# Designing a minibinder against a HicB-like antitoxin

A binder at this site had to suit two kinds of chemistry at once. Aromatic and other nonpolar side chains, which favor being shielded from water, lay across the target's strands and a neighboring helix. Around them sat glutamates, lysines and exposed backbone groups, which are costly to bury without a polar partner.

The target was a HicB-like antitoxin of toxin-antitoxin system domain-containing protein from the Parcubacteria group, possibly a single domain of it. The structures and binding effects described here may be plausible, but all were computed and none was measured.

Target sequence: MLSFVKVLNYTVKVHTAEEGGFWAEVPALPGCFTQGETIEEIAAMAKEAIECYIASLAKDGIRAPVEKKLKKQRSFFMPVEVRIRQFA

The starting binder, a helical protein of 75 residues: ESEEERAFKFLARKLEEAQESGDKDELVEAIRELLEFLREESGKDGEKMYKIYGKGFARLAAKAYRILAKIEKSQ

A model of the two together, with the target as the first chain:
Amino acid sequence: MLSFVKVLNYTVKVHTAEEGGFWAEVPALPGCFTQGETIEEIAAMAKEAIECYIASLAKDGIRAPVEKKLKKQRSFFMPVEVRIRQFA
Amino acid sequence: ESEEERAFKFLARKLEEAQESGDKDELVEAIRELLEFLREESGKDGEKMYKIYGKGFARLAAKAYRILAKIEKSQ
């Protein structure tokens, strides 16, 4: 069984929460959300959430979506790099 | 309390109960139902989800994906 690492990049849209901390969504991945108390935590949590989301798609035979051009917005945007293992 | 808020709370409780029981089939079912609900609502607006459910919806979504990934990896 052969495998290799594929690198994907996704933009994460980060929001402040009135109750404190942050929550985030991933525009290219509907339903992919996370939250954290600091910017460092949200970055780590977003990477994990994206990895899990893509793994779920792969289990169902669905390829990871490619991020399309995003319209600039006032919300805080964060680029996130995700590494996935693919099998030949 | 809206019907959407009741549905989210029901799905969140179902997931919590499945975790406590340790029944793997019940856990997968609860997670898939919760994720389907979130994917349908996220197609509208994440800010709407936040206004209805607070930050907790995002925490629960991330938790659900993590659990599902762990289960599927062990299979």
């Amino acid at each position: 069984m052969l495998s290799f690492v594929k690198v994907l990049n996704y933009t994460v849209k980060v929001h402040t929460a009135e109750e404190g901390g942050f929550w985030a969504e991933v525009p290219a991945l509907p339903g992919c959300f996370t939250q954290g108390e600091t910017i460092e935590e949200i970055a780590a949590m977003a990477k994990e959430a994206i990895e899990c989301y893509i793994a779920s798609l792969a289990k169902d035979g669905i390829r990871a979506p490619v991020e399309k051009k995003l319209k600039k917005q006032r919300s805080f945007f964060m680029p996130v790099e995700v590494r996935i293992r693919q099998f030949a | 309390e809206s019907e959407e808020e009741r549905a989210f709370k029901f799905l969140a409780r179902k997931l919590e109960e499945a975790q406590e029981s340790g029944d793997k089939d019940e856990l997968v079912e609860a997670i898939r139902e919760l994720l389907e609900f979130l994917r349908e609502e996220s197609g509208k607006d994440g800010e709407k989800m936040y206004k209805i459910y607070g930050k907790g919806f995002a925490r629960l979504a991330a938790k659900a994906y993590r659990i599902l990934a762990k289960i599927e990896k062990s299979q």

At each step, a script edited the parent sequence, meaning the best design so far, and the variant was compared with that parent. All edits were in the binder.

1. F57A removed the ring of Phe57, in the binder's fourth helix, which had rested against the target's Trp23 and Phe33. The predicted effect was strongly negative, and no reliable bound structure emerged. Alanine offers only a methyl group, so the likely cause was the loss of a well-fitting nonpolar cover for those aromatic strand residues.

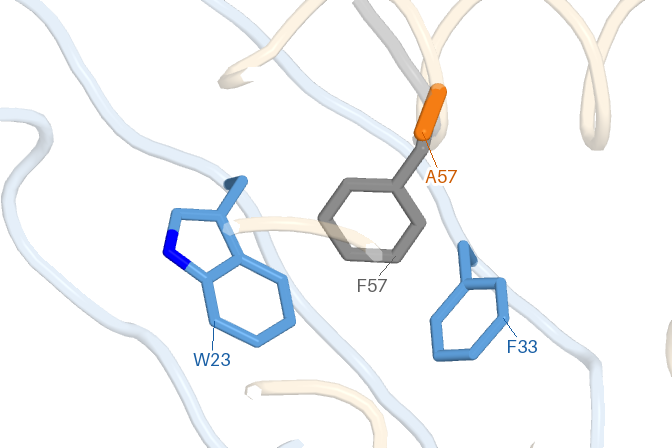
F57A beside target Trp23 and Phe33, with the old side chain in gray, the new one in orange and target residues in blue. In every panel, a dashed line is a polar contact in that particular model; the description keeps to bonds found in a majority of the models.

2. G46S, F57E and K63I were made together. Gly46, in the third helix, had grazed the target's Trp23, Glu25 and Phe33, Phe57 had covered the same aromatic rings, and Lys63 had lacked a steady partner. The modelled interaction became much weaker, with no dependable placement. A carboxylate on an aromatic patch seemed a poor match, though the other edits may have contributed.

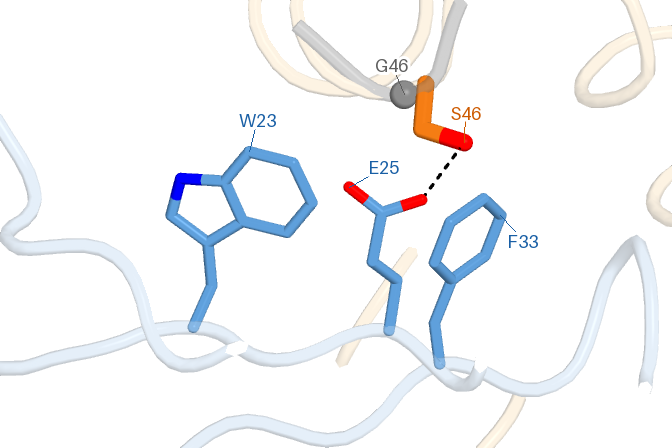
G46S with target Trp23, Glu25 and Phe33.

3. This step combined L38M, F57Y and E72I. Leu38, in the second helix, had lightly touched the target's Gly31 and Phe33. In the fourth helix, Phe57 had met target Trp23 and Phe33, and Glu72 had lain against target Lys59. The predicted effect was large and negative, and the binding mode was uncertain. Adding a hydroxyl at the aromatic patch or removing an acid near a lysine could each have hurt.

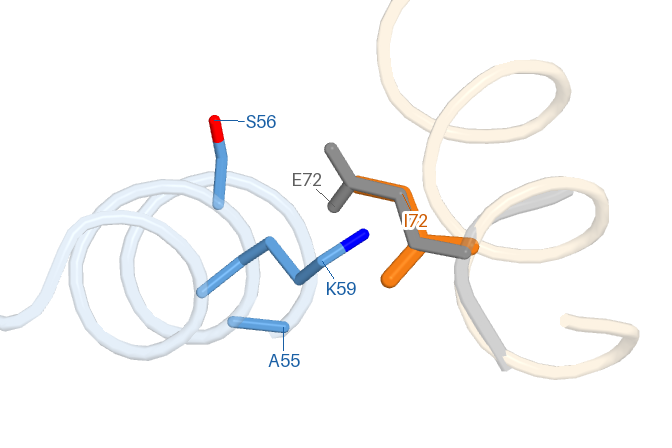
E72I, overlaid on the parent's pose, with target Ala55, Ser56 and Lys59.

4. Next came A7S, R39A and K55R. Ala7, in the first helix, had made no lasting contact, while Arg39, in the second, had brushed the target's Pro30, Gly31, Tyr53 and Ser56. Lys55, in the fourth, had lain along target Ala17, Glu19 and Trp23, with backbone-mediated hydrogen bonds to Glu19 and Gly20 and a salt bridge to Glu37. The modelled interaction weakened sharply and the pose became unreliable. K55R kept its charge whereas R39A lost both charge and reach, making the latter a plausible suspect.

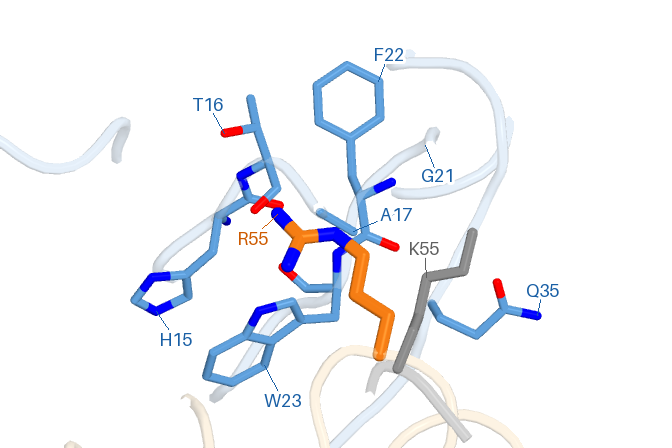
K55R, overlaid on the parent's pose, with target residues including Ala17, Trp23 and Gln35.

5. Y50V, A58E and Y65V altered the third and fourth helices. Tyr50 had rested on the target's Ala17, Glu19 and Trp23, hydrogen bonding to Glu19 and the backbone of Glu18. Ala58 had touched target Thr34, and Tyr65 had met target Cys52 and Tyr53. A strongly negative effect was predicted, without a credible complex. Valine probably could not span either ring's space, and the new glutamate may have crowded the target's strand.

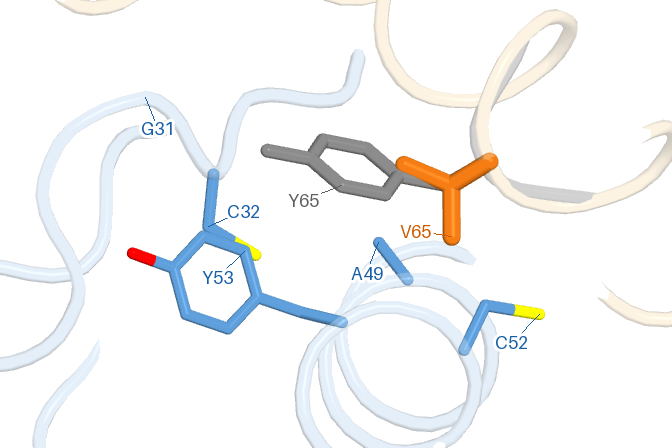
Y65V, overlaid on the parent's pose, with target residues including Ala49, Cys52 and Tyr53.

6. Y50W and Y65W enlarged the same tyrosines, alongside R59S. Tyr50 had bonded to the target's Glu18–Glu19 loop, Tyr65 had leaned on target Cys52 and Tyr53, and Arg59, in the fourth helix, had lain against target Gln35. The modelled interaction was much weaker, and no trustworthy pose was found. Tryptophan is aromatic but broader than tyrosine and lacks its hydroxyl, so misfit was plausible, as was a loss from shortening Arg59.

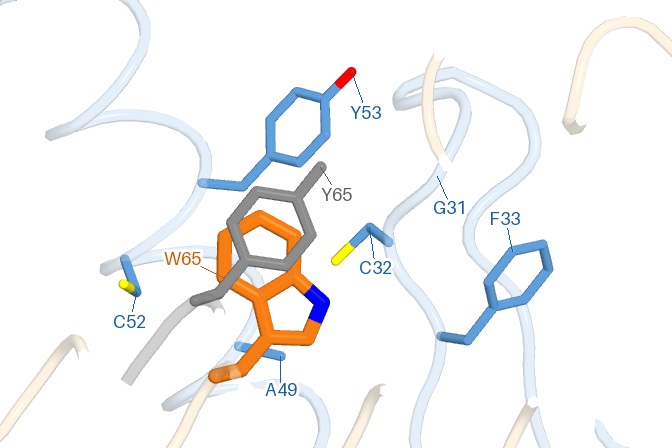
Y65W with target residues including Cys32, Cys52 and Tyr53.

7. R39E, S42A and K55R formed the next set. Arg39 had skimmed the target around Pro30 and Tyr53. Ser42, in a loop, had touched target Phe33 and hydrogen bonded to the backbone of Gly31, while Lys55 had paired with target Glu37. The predicted effect was heavily negative, leaving the placement unresolved. Charge reversal and the loss of serine's hydroxyl were both possible causes. As in step 4, Arg39 and Lys55 changed together, so their effects could not be separated.

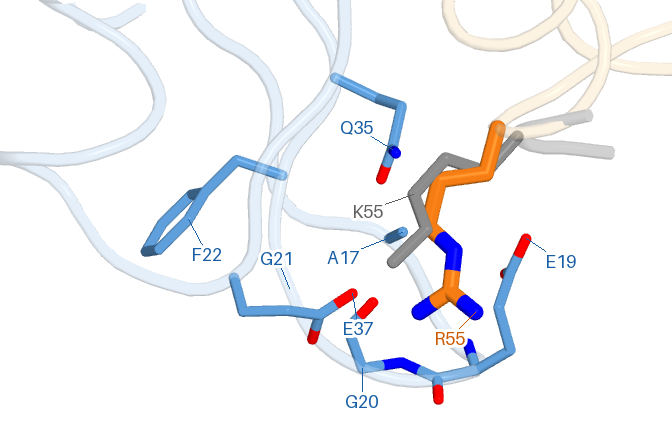
K55R, overlaid on the parent's pose, with target residues including Glu19, Gly20 and Glu37.

8. E47H replaced a third-helix glutamate that had sat against the target's His15 and Trp23. The modelled interaction stayed about the same, and the parent sequence was retained. His47 only grazed Trp23, which suggested that the glutamate's contacts were not essential to this parent.

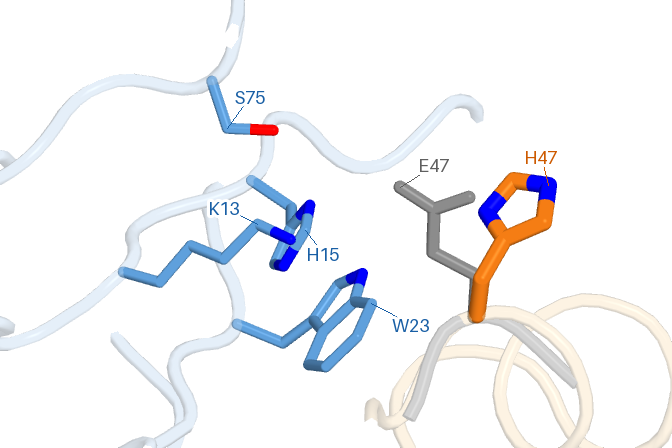
E47H with target residues including Lys13, His15 and Trp23.

9. L38F, K55R and Y65F were applied together. Leu38 had only just reached the target's Gly31 and Phe33, Lys55 had linked target Glu19, Gly20 and Glu37, and Tyr65 had rested on target Cys52 and Tyr53. The predicted effect was positive, and this variant became the parent sequence. Phe38 settled against Gly31 and Phe33, while Phe65 kept the tyrosine's partners and added Cys32 and Ala49. Arg55 gave up Trp23 but preserved the polar links and added a hydrogen bond to Gln35. Elsewhere, binder Glu47 formed a salt bridge with target Lys13 and binder Arg66 reached target Met45, while the contacts of binder Ala58 with Thr34 and binder Glu72 with Lys59 lapsed. Fuller nonpolar packing and arginine's extra hydrogen-bond donors could both have helped, but no edit was isolated.

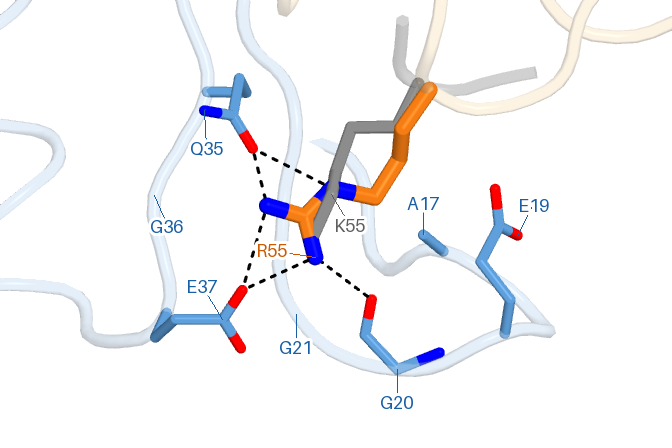
K55R with target residues including Glu19, Gly20, Gln35 and Glu37.

10. S42L, R55H and F57I were tried on the new parent. Ser42 had touched the target's Phe33, Arg55 had bonded to target Glu19, Gly20, Gln35 and Glu37, and Phe57 had covered target Trp23 and Phe33. The modelled interaction got far weaker, with no settled binding mode. Histidine is shorter than arginine and usually neutral, and isoleucine lacks a flat face, so both polar and aromatic contacts may have suffered.

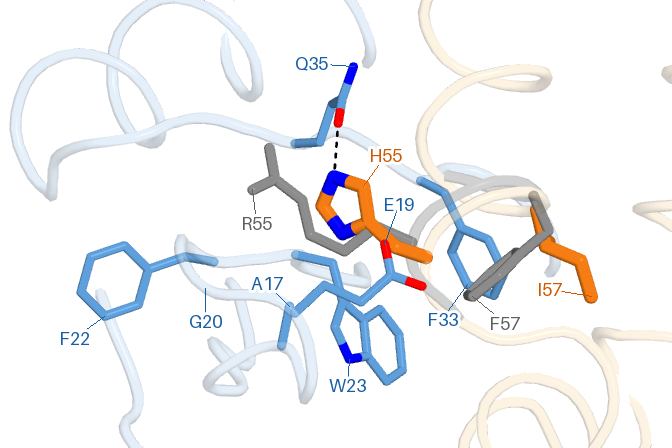
R55H and F57I with target residues including Glu19, Trp23, Phe33 and Gln35.

11. This step joined E26A, R39H and F57A. Glu26, in the second helix, had no regular target contact, Arg39 had come to rest on the target's Tyr53, and Phe57 still met target Trp23 and Phe33. The predicted effect was strongly negative, and the complex could not be placed reliably. F57A alone had done as much in step 1, so it may have been sufficient here.

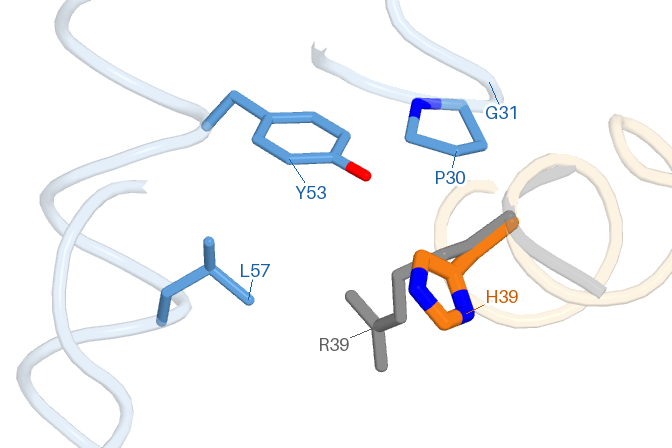
R39H, overlaid on the parent's pose, with target Pro30, Gly31, Tyr53 and Leu57.

12. R39H was then made alone, replacing the arginine that lay against the target's Tyr53. The modelled interaction weakened greatly. His39 contacted target Pro30 instead. Farther away, binder Glu47 lost its salt bridge to Lys13, binder Tyr50 its packing against Glu19, and binder Arg66 its packing against Glu48. Arginine's long, positively charged side chain may have helped seat the whole binder, an inference consistent with the alanine and glutamate variants in steps 4 and 7.

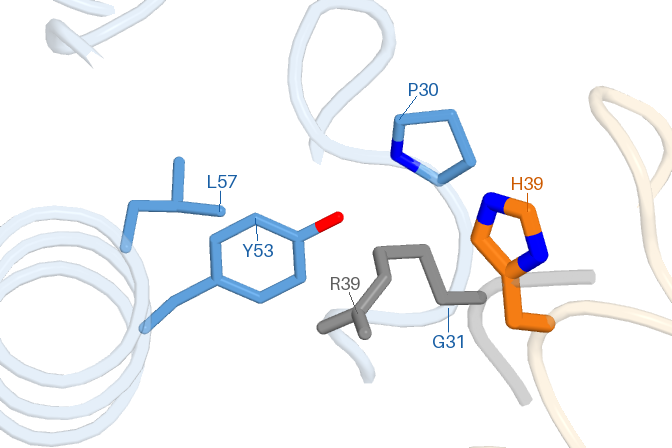
R39H with target Pro30, Gly31, Tyr53 and Leu57.

13. Y50R exchanged the tyrosine that had lain over the target's Ala17, Glu19 and Trp23 and hydrogen bonded to Glu18 and Glu19. The prediction was a large negative effect, with no convincing pose. Although a positive charge might seem suited to an acidic loop, flexible arginine probably could not reproduce a rigid ring holding a hydroxyl in place.

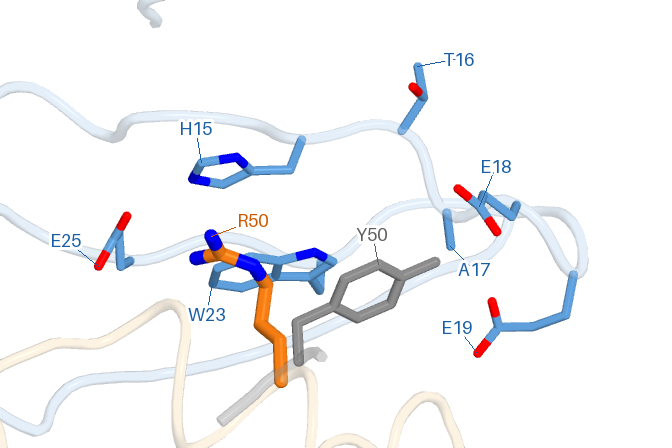
Y50R, overlaid on the parent's pose, with target residues including Ala17, Glu18, Glu19 and Trp23.

14. G43I, R55I and A62F each introduced a nonpolar side chain. Gly43, in the loop, had grazed the target's Pro30, Arg55 had paired with target Glu37 and bonded nearby, and Ala62, in the fourth helix, had touched target Thr34. A much weaker interaction was modelled, and its geometry was uncertain. Isoleucine could not supply arginine's side-chain bonds, and the other edits may have strained the loop or crowded Thr34.

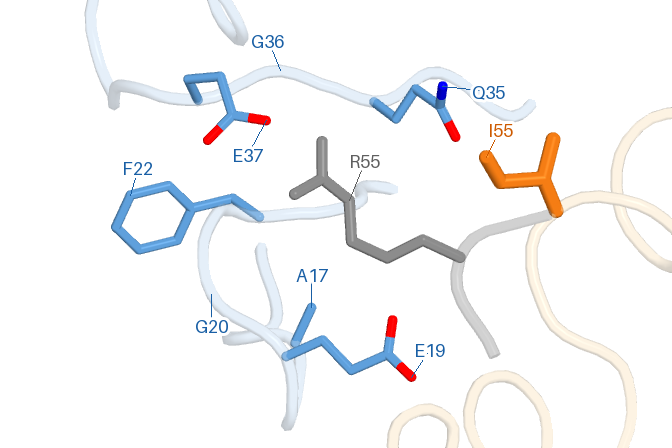
R55I with target residues including Glu19, Gly20, Gln35 and Glu37.

15. F57Y, on its own, added just a hydroxyl to the ring that met the target's Trp23 and Phe33. The predicted effect was sharply negative, and no dependable complex resulted. The hydroxyl may have lacked room or a hydrogen-bond partner. Together with the alanine, glutamate and isoleucine variants, this pointed to a site requiring both phenylalanine's shape and its nonpolar character.

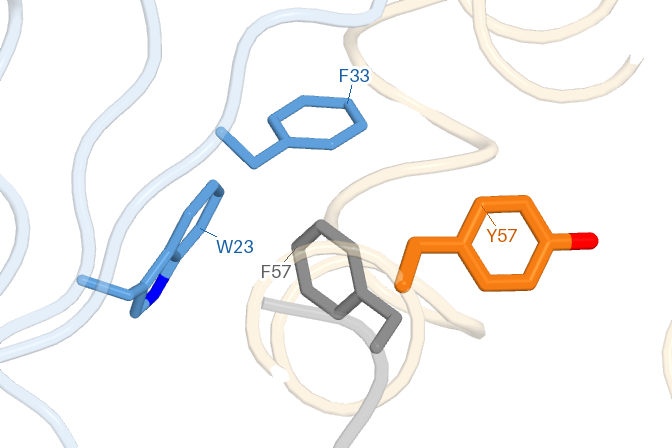
F57Y with target Trp23 and Phe33.

16. Y50L, R55D and A62Q came as a group. Tyr50 and Arg55 had both engaged the target's loop around Glu19, Arg55 had also paired with target Glu37, and Ala62 had sat against target Thr34. The modelled interaction became far weaker, without a reliable arrangement. Leucine lacked the hydroxyl, aspartate probably repelled the target's glutamates, and glutamine may have been too large, though their shares of the loss were unknown.

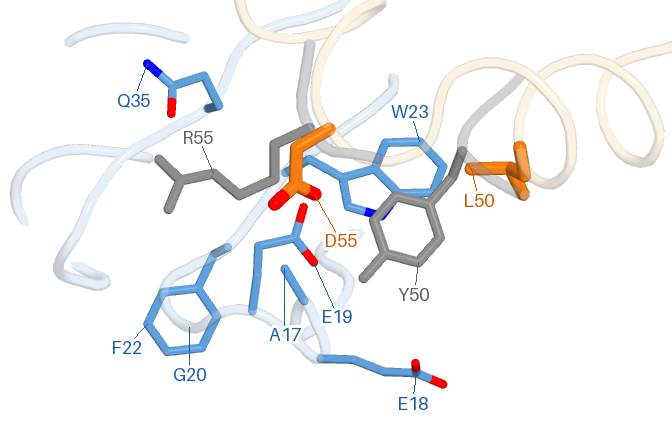
R55D and Y50L, overlaid on the parent's pose, with target residues including Glu18, Glu19, Trp23 and Gln35.

17. Y50R was combined with R59E and L68E. Tyr50 had spanned the target's Trp23 and acidic loop, Arg59 had lain against target Gln35, and Leu68, in the fourth helix, had brushed target Cys52. The predicted effect was again large and negative, with the pose unresolved. Y50R had been enough for this in step 13, so little could be inferred about the new glutamates.

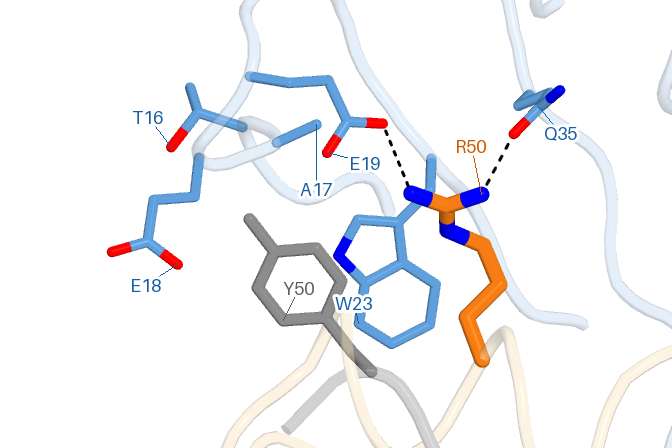
Y50R with target residues including Ala17, Glu18, Glu19 and Trp23.

18. V28F enlarged a second-helix valine that had made no consistent contact with the target. The modelled interaction got stronger, and the edit was carried forward. Phe28 only lightly touched the target's Lys59. In the binder's loop, Lys44 gained contact with target Pro30 while Ser42 lost contact with target Phe33. These small changes did not clearly explain the gain, although the ring may have adjusted the binder's own packing.

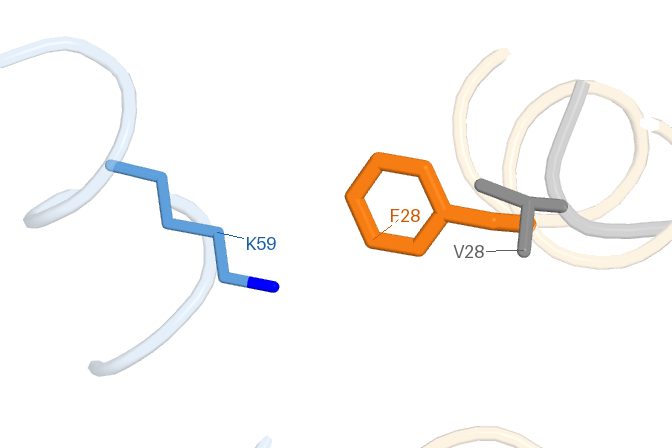
V28F with target Lys59.

The best design overall came from step 18 and carried V28F, L38F, K55R and Y65F. Its predicted interaction was much stronger than that of the starting binder, and its interface was modelled with confidence.

Final sequence: ESEEERAFKFLARKLEEAQESGDKDELFEAIRELLEFFREESGKDGEKMYKIYGRGFARLAAKAFRILAKIEKSQ

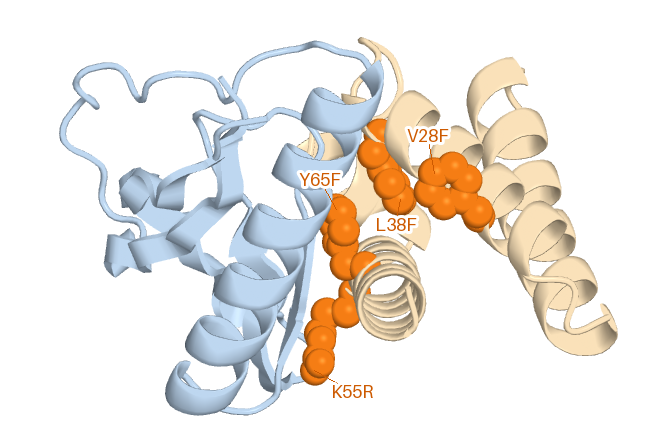
The whole final complex, with the target in pale blue, the binder in pale orange and the side chains that differ from the start as orange spheres.

The predictions favored a binder with closely fitted aromatic rings, bordered by long charged side chains. Single edits gave the firmest evidence for Phe57 against the target's Trp23 and Phe33, Tyr50 between target Trp23 and the Glu18–Glu19 loop, and Arg39 against target Tyr53. Phe28 was also favored, for less clear reasons.

Favored as a group were Phe38 over the target's Gly31 and Phe33, Phe65 among target Cys32, Ala49, Cys52 and Tyr53, and Arg55 bonding to target Glu19, Gly20, Gln35 and Glu37. The final model also placed small alanines at binder positions 58, 61 and 62 against the target's Phe33–Gln35 strand, with salt bridges from binder Arg66 to target Glu48 and binder Glu72 to target Lys59. These were not tested singly. Position 47 tolerated histidine in the starting design.

The predictions argued against shrinking Phe57 or giving it even a hydroxyl, and against replacing Tyr50 or shortening Arg39. More tentatively, because those edits came in groups, they disfavored losing the positive charge at binder position 55 or adding bulk at positions 58 and 62.